# Side-chain substitutions in a nanobody against ribosomal protein bS6

An exposed protein sheet poses a mixed chemical problem: a binder must cover nonpolar side chains while accommodating the charged and polar groups between them. The target here was the small ribosomal subunit protein bS6 from the FCB group of bacteria, and the binder was a nanobody. All structures and binding effects were predicted by computation, and none was measured in a laboratory.

Target sequence: MSRHYELTLIVDSQSGDEAVSQVVEKYESFLNDNGADPVVADRRGVRKLAYEIKKQVQADYTYFQFTGESPMVQEMDRQLRLDQSVLRHLFIKMDQAPIVPNEEPETDSENGDELSGEEQSDSSEESKE

Starting nanobody: DVQLVESGGGLVQPGGSLRLSCAASGRTFSDYSMGWFRQAPGKAREFVVAISRVGRTADAVSLEGRFTISRDNAKNTVYLQINSLRPEDTAVYYCASTRRVSLRKGYLPSAYDYWGQGTLVTVSS

Predicted starting complex, target first:
Amino acid sequence: MSRHYELTLIVDSQSGDEAVSQVVEKYESFLNDNGADPVVADRRGVRKLAYEIKKQVQADYTYFQFTGESPMVQEMDRQLRLDQSVLRHLFIKMDQAPIVPNEEPETDSENGDELSGEEQSDSSEESKE
Amino acid sequence: DVQLVESGGGLVQPGGSLRLSCAASGRTFSDYSMGWFRQAPGKAREFVVAISRVGRTADAVSLEGRFTISRDNAKNTVYLQINSLRPEDTAVYYCASTRRVSLRKGYLPSAYDYWGQGTLVTVSS
């Protein structure tokens, strides 16, 4: 049975934009090749992390929105856990297709600290610990 | 503006079920989307489930569908049904609310404006 999902993908940005693009394309291709339809990728770029992940204070964020079957998601989750370029990932299952942001009268944060809820990143500009 | 009070936490055995309630006070409960989060000792706060003000739902895949949210606007209450309880479900459970319509980033704590005090669920044999 197909379900609606959002995946938040947080990728190590230290190897540069081309390396990040390859990781994003790898998982977009995985979705397309394994029967997800539709697939929407929204690459948001490098953002500051609310806290260090693997001694990094920034990383590249991509959101995938897709419809697919649970076994595909389980396999993708397994691959993401083993991928050293992926700092963090989170799958959210939704009972309805995700709403396209350009049709929503909502206020949304564009900053890269959304995972932590911090209002700014001044604390991340201190010496790394 | 809304004030949230969770209830229904307690000690349960693995494999059991528990229903948490979150009573809301204040104006216009039906205008709010609601979420449940949890925090185990020594861990970061974790998204569990959310329900929009129009009834759409979202849940963390890692929780394997064991957590179900519902709302009763007539009673200004949101519920969390927890099934097949496991020891790793031991945590303080928090109810939260936001005026946002979309659940697309509703797994982030920063998306929520109002929070309850939390209710403790302990799962042990």

Residues are numbered sequentially along each chain, not by an antibody scheme. All substitutions were in the binder, whose second and third binding loops are called CDR2 and CDR3.

In the starting model, CDR2 residues Thr57 and Asp59 and framework residue Val61 formed backbone hydrogen bonds with target Asp95, Lys93 and Phe91, respectively. CDR3 lay over the neighbouring strands. This design was the first running best.

## Design 1

As a result of p.Ala58Lys + p.Tyr107Arg, predicted affinity fell sharply. In CDR2, Ala58 had grazed target Ile92, Lys93 and Met94. In CDR3, Tyr107 had hydrogen-bonded to target Thr8 and covered Leu90 and Ile92. The variant could not be placed reliably. Both substitutions introduced long, charged side chains near nonpolar surface, and either could have been responsible.

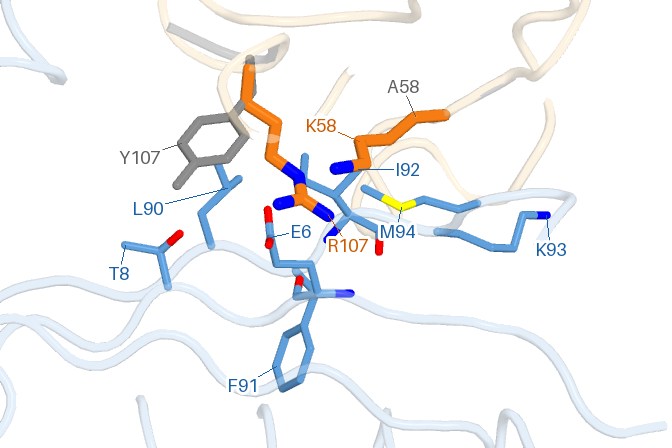
p.Ala58Lys and p.Tyr107Arg laid onto the earlier pose near target Thr8, Leu90, Ile92 and Met94, with old side chains gray, new ones orange and target residues blue. Dashes in these pictures mark polar contacts in a single prediction; the text counts only contacts that most of the models share.

## Design 2

For p.Ala58Lys + p.Lys105Phe, computed binding was much weaker. Lys105 in CDR3 had rested against target Tyr63 and formed a salt bridge with Glu114, while lying near the like-charged Arg44. Phenylalanine would remove both the attraction and the repulsion, but no dependable pose emerged. Suspicion fell on binder Lys58, shared with design 1.

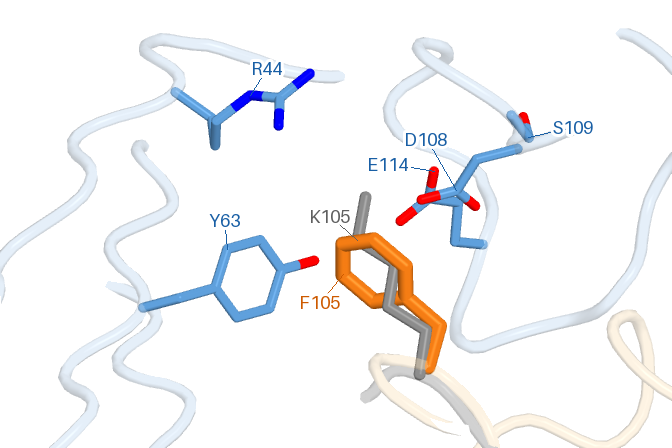
p.Lys105Phe laid onto the earlier pose near target Arg44, Tyr63 and Glu114.

## Design 3

The p.Asp59Trp + p.Arg104Ala variant was predicted to be less able to bind. The pose shifted, with Trp59 keeping the backbone bond to target Lys93 and extending its contact to Met94 and Asp95. In CDR3, Arg104 had only brushed the target, including Glu6, Asp42 and Gln65, and alanine also made little contact. These changes did not clearly explain the loss.

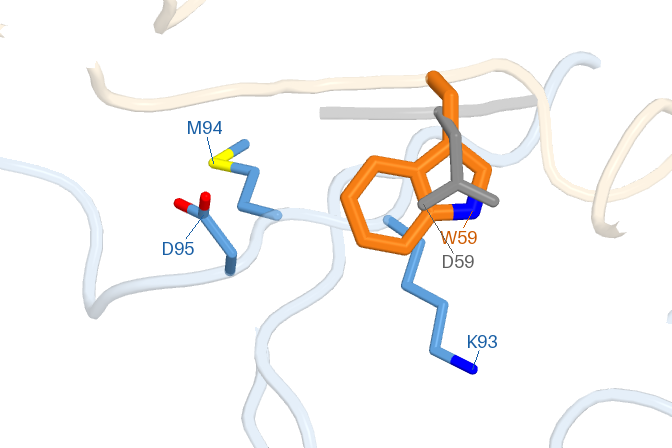
p.Asp59Trp beside target Lys93, Met94 and Asp95.

## Design 4

In the calculations, p.Arg56Tyr + p.Asp59Trp + p.Lys105Tyr appeared roughly neutral, and the starting design was retained. Tyr56 in CDR2 lay against target Gln96 as arginine had, and Trp59 repeated its earlier contacts. In a shifted pose, Tyr105 stayed on target Tyr63 and hydrogen-bonded to Asp42 and Arg44. Relief of the repulsion from Arg44 may have been offset by the lost Glu114 salt bridge.

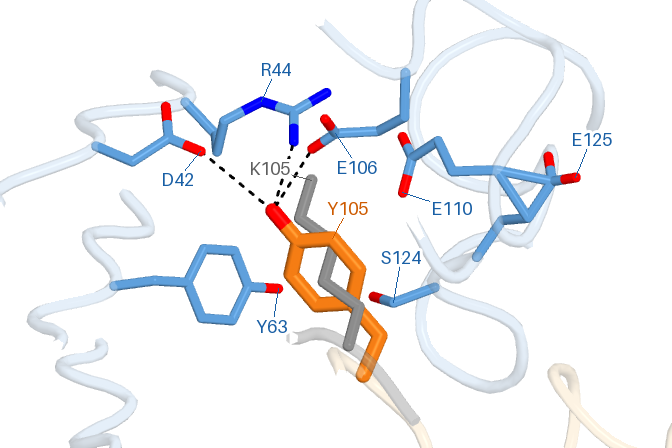
p.Lys105Tyr among target Asp42, Arg44, Tyr63 and Glu106.

## Design 5

The p.Thr57Tyr + p.Arg100Tyr + p.Ser102Glu variant lost predicted affinity, and its placement was uncertain. In CDR3, Arg100 had only skimmed the target and Ser102 had no steady contact. Thr57, however, had hydrogen-bonded to target Asp95 through both backbone and side chain. Tyrosine holds its hydroxyl much farther out and may have disrupted that arrangement, although it was not tested alone.

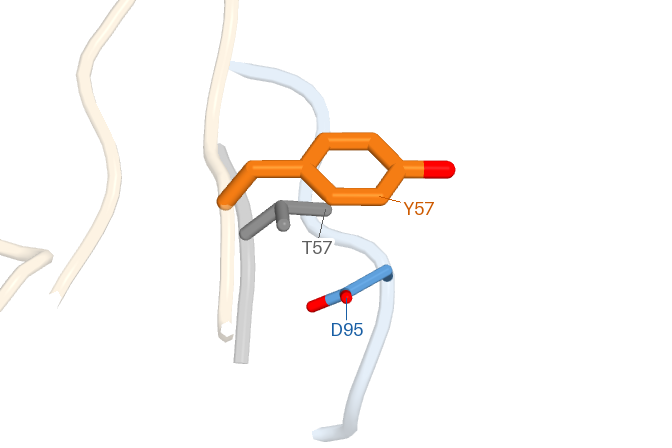
p.Thr57Tyr beside target Asp95.

## Design 6

Grafting p.Ala58Lys + p.Arg104Lys onto the running best greatly loosened its modelled grip, leaving no reliable pose. The substitution at binder position 104 preserved the charge of a marginally engaged residue. Lys58 had now accompanied large losses with different partners, suggesting that a long cation fitted poorly beside target Ile92, Lys93 and Met94.

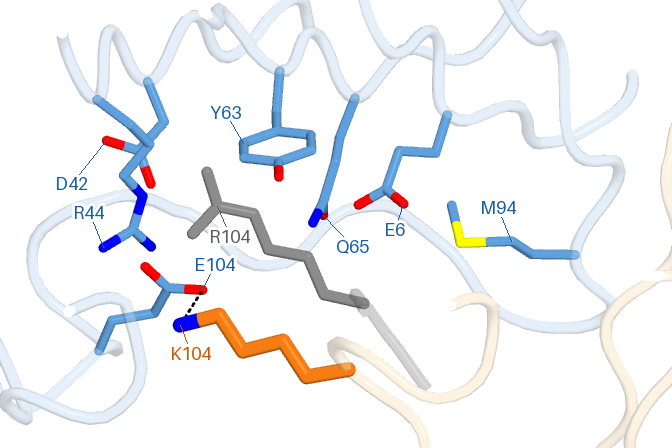
p.Arg104Lys near target Glu6, Asp42, Arg44 and Gln65.

## Design 7

With p.Arg56Tyr + p.Arg104Met + p.Tyr107Lys, predicted affinity was neither gained nor lost, so the running best stood. Tyr56 again met target Gln96, and Met104 settled against Glu6 and Gln65. Lys107 gave up the bond to target Thr8 but formed a salt bridge with Glu6 and lay along Tyr63, Leu90 and Ile92. The pose shifted, and binder Lys105 left target Tyr63. A positive charge at binder position 107 could apparently be accommodated.

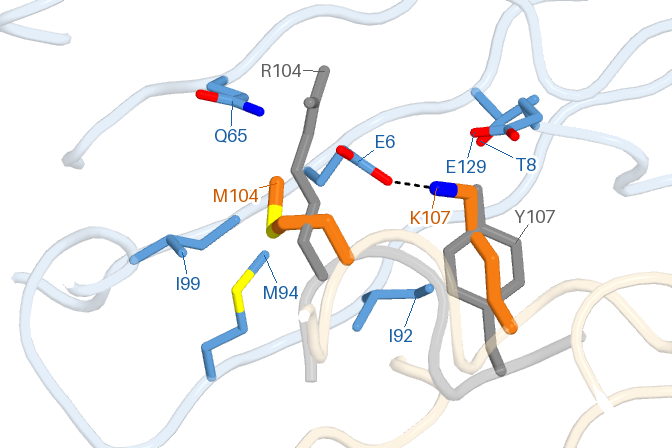
p.Tyr107Lys and p.Arg104Met near target Glu6, Thr8, Gln65 and Ile92.

## Design 8

Computed binding for p.Asp59Gly + p.Ser102Thr + p.Pro109Arg was weaker, and the pose was unresolved. Neither CDR3 residue, Ser102 or Pro109, had steadily touched the target. Glycine could in principle keep the backbone bond from Asp59 to target Lys93, but adding glycine and removing proline may both have made the loops too flexible.

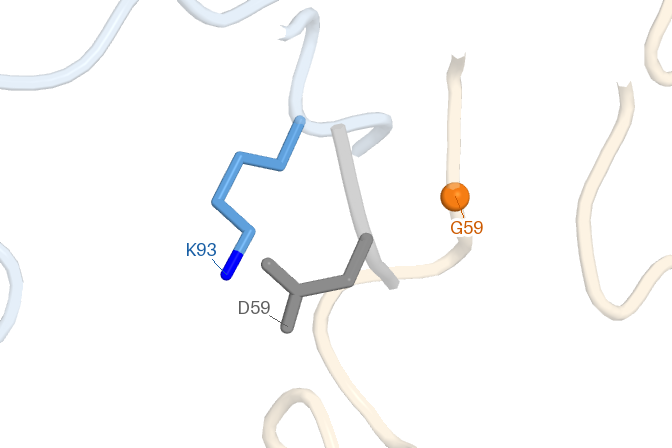
p.Asp59Gly beside target Lys93.

## Design 9

The p.Lys105Gly + p.Ser110Asn variant was predicted to be far better able to bind and became the running best. Gly105 gave up lysine's contacts, including the repulsion from target Arg44, and formed a backbone hydrogen bond with Glu6. In CDR3, position 110 went from grazing target Glu114 to grazing Ala50. As the pose shifted, binder Arg104 engaged target Gln65, and Tyr107 moved its hydrogen bond from Thr8 to Glu6. Because Tyr105 had relieved the repulsion without a net gain, glycine's closer backbone approach seemed the likelier explanation, though the substitutions were not separated.

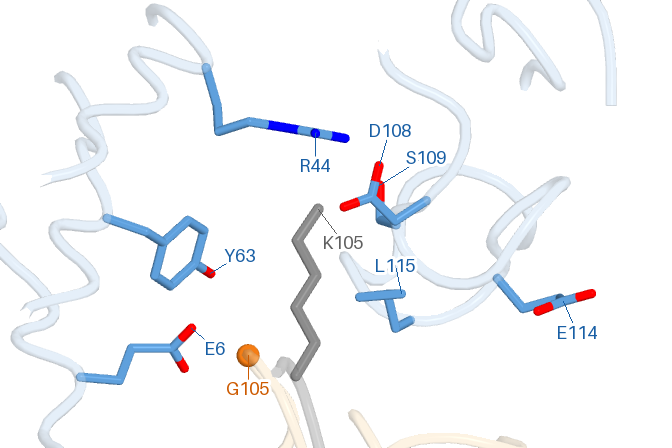
p.Lys105Gly near target Glu6, Arg44, Tyr63 and Glu114.

## Design 10

According to the modelling, p.Ala58Ser + p.Arg100Ile + p.Tyr107Asn made little difference, and design 9 was retained. The small Ser58 fitted against target Met94, while Ile100, like arginine, made no lasting contact. Asn107 exchanged tyrosine's bond to target Glu6 for one to Thr8 and still touched Leu90 and Ile92. In the shifted pose, binder Phe47 reached target Leu90, perhaps compensating for the lost ring.

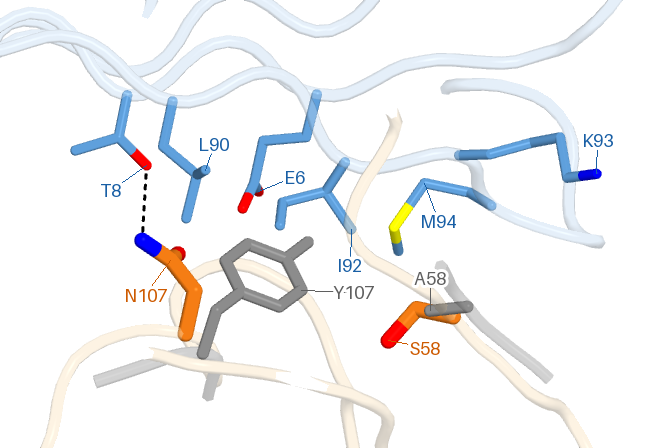
p.Tyr107Asn and p.Ala58Ser near target Thr8, Leu90, Ile92 and Met94.

## Design 11

The p.Val54His + p.Arg100Ser + p.Arg104Phe variant gained substantially in predicted affinity and became the running best. Positions 54 (CDR2) and 100 had no steady target contact before or after. Whereas Arg104 had engaged target Gln65, Phe104 spread across Val40, Asp42, Tyr63 and Gln65. A flat, uncharged ring plausibly suited this patch, although its contribution was not isolated. The pose shifted: binder Leu103 gained a backbone hydrogen bond to target Gln65, Arg56 bonded to Gln96 and Leu108 met Tyr63, while Tyr107 lost its bond to Glu6.

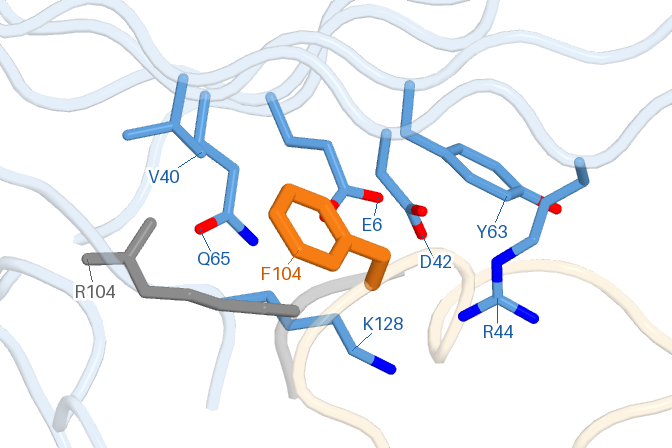
p.Arg104Phe near target Val40, Asp42, Tyr63 and Gln65, with the old binder laid onto the new pose.

## Design 12

Introducing p.Tyr107Gln + p.Leu108Met markedly weakened the modelled hold on the target. Tyr107 had covered target Glu6, Ile92 and Met94, whereas Gln107 bonded to Thr8 and touched Leu90 and Ile92. Position 108 in CDR3 moved from target Tyr63 to Tyr61. Asn107 had made the same contacts as glutamine without apparent cost, so the loss may have reflected the wider shift, which drew binder Phe104 off target Val40 and broke the Leu103 and Arg56 hydrogen bonds.

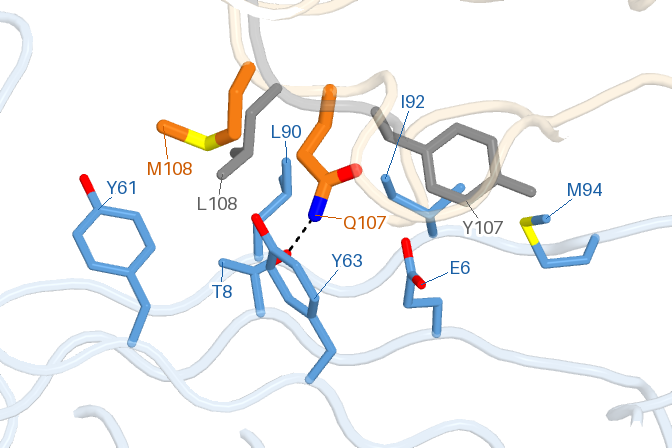
p.Tyr107Gln and p.Leu108Met near target Thr8, Tyr61, Tyr63 and Ile92.

## Design 13

Following p.His54Tyr + p.Phe104Lys, much of the predicted affinity was lost. Binder position 54 still made no steady contact. Lys104 surrendered the ring's packing and placed a positive charge near target Arg44, the probable source of the loss. In the shifted pose, binder Leu103 and Gly105 lost their backbone bonds and Ala58 left target Met94, although Tyr107 gained contacts with Thr8 and Tyr63.

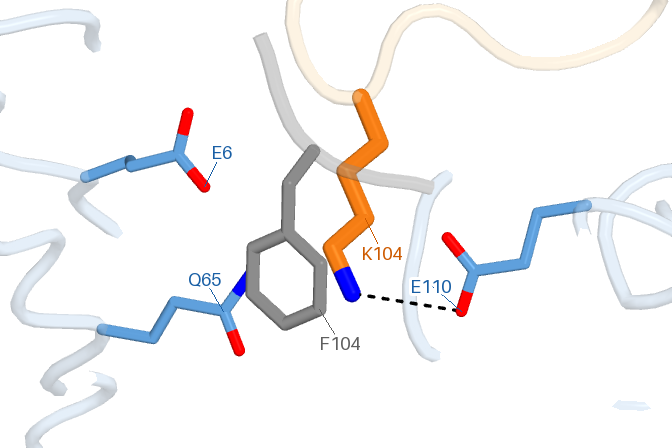
p.Phe104Lys near target Glu6 and Gln65, with the old binder laid onto the new pose.

## Design 14

For p.Ala58Arg + p.Phe104Tyr + p.Leu108Phe, computed binding was far weaker, and the binder adopted a different pose. Arg58 kept alanine's contact with target Met94, touched Ile92 and formed a salt bridge with Glu6. Tyr104 bonded to target Asp42 and lay against Glu6 and Tyr63 but left Val40 and Gln65. Phe108 moved from target Tyr63 to Thr8. Every substitution added bulk, which may have prevented the earlier fit, and the result echoed those with lysine at binder position 58.

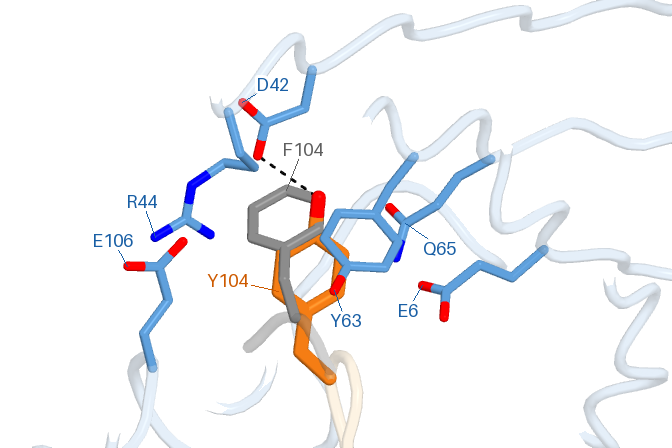
p.Phe104Tyr near target Glu6, Asp42, Tyr63 and Gln65, with the old binder laid onto the new pose.

## Design 15

The p.Gly55Gln + p.Arg56Lys + p.Gly105Glu variant was predicted to be much less able to bind and also took a different pose. In CDR2, Gln55 lost glycine's faint contact with target Asp95, and Lys56 lay against Asp95 in place of arginine's contacts with Gln96 and Ile99. Glu105 formed a salt bridge with target Arg44 and touched Tyr63, but the backbone bond to Glu6 disappeared. This was consistent with close approach mattering more than charge pairing at that position.

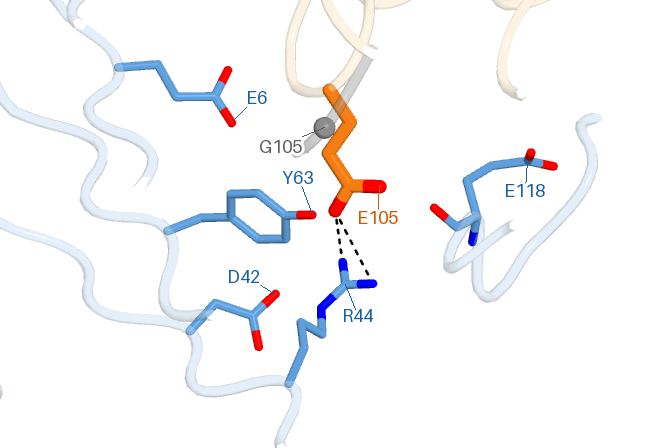
p.Gly105Glu near target Glu6, Arg44 and Tyr63, with the old binder laid onto the new pose.

## Design 16

In the calculations, p.Arg53Leu + p.Asp59Gln + p.Phe104Leu appeared to compromise binding severely, and no trustworthy pose was found. Arg53 in CDR2 had no steady target contact, and Asp59 had bonded to target Lys93 through its backbone. Leucine at binder position 104 kept the nonpolar character but may have covered the patch around target Val40 and Tyr63 less well than a ring. The individual effects could not be separated.

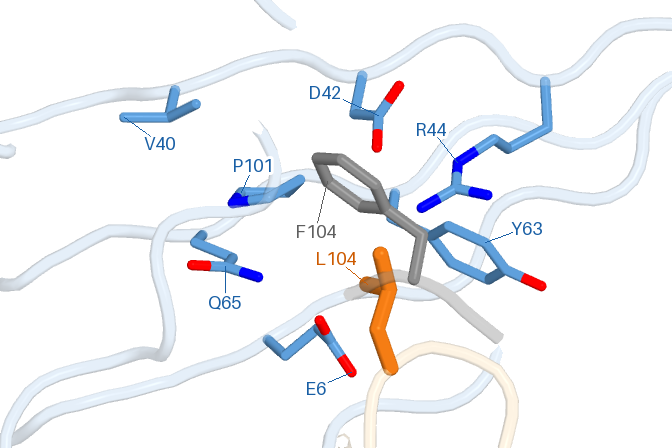
p.Phe104Leu near target Val40, Asp42, Tyr63 and Gln65.

## What the target asks of a binder

Design 11 was the best overall, with a confidently modelled interface and far stronger predicted binding than the start. It carried p.Val54His + p.Arg100Ser + p.Arg104Phe + p.Lys105Gly + p.Ser110Asn.

Final nanobody: DVQLVESGGGLVQPGGSLRLSCAASGRTFSDYSMGWFRQAPGKAREFVVAISRHGRTADAVSLEGRFTISRDNAKNTVYLQINSLRPEDTAVYYCASTRSVSLFGGYLPNAYDYWGQGTLVTVSS

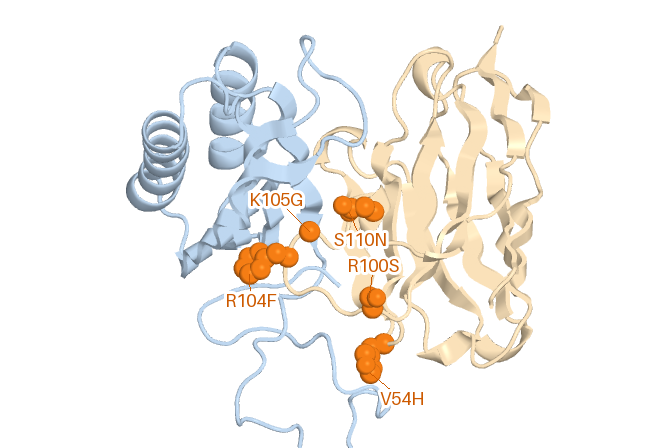
The whole final complex, with the target pale blue, the binder pale orange and side chains that differ from the start as orange spheres.

The predictions favored preserving the backbone pairing of binder Thr57, Asp59 and Val61 with target residues from Phe91 to Asp95. They favored a small side chain at binder position 58, with Arg56 reaching target Gln96 and the framework's Phe47 and Val61 covering Ile92.

In CDR3, they favored phenylalanine at position 104, over target Val40, Asp42, Tyr63 and Gln65, and glycine at 105, whose backbone reached Glu6. Binder Leu103 added a backbone bond to target Gln65, and Tyr107 and Leu108 covered target Ile92, Met94 and Tyr63, although position 107 tolerated lysine or asparagine in earlier settings.

The predictions disfavored long cations at binder position 58, lysine near target Arg44, and replacement of Phe104 or Gly105. These are inferences from combined substitutions, but shape fit and backbone hydrogen bonds consistently appeared more useful than added salt bridges.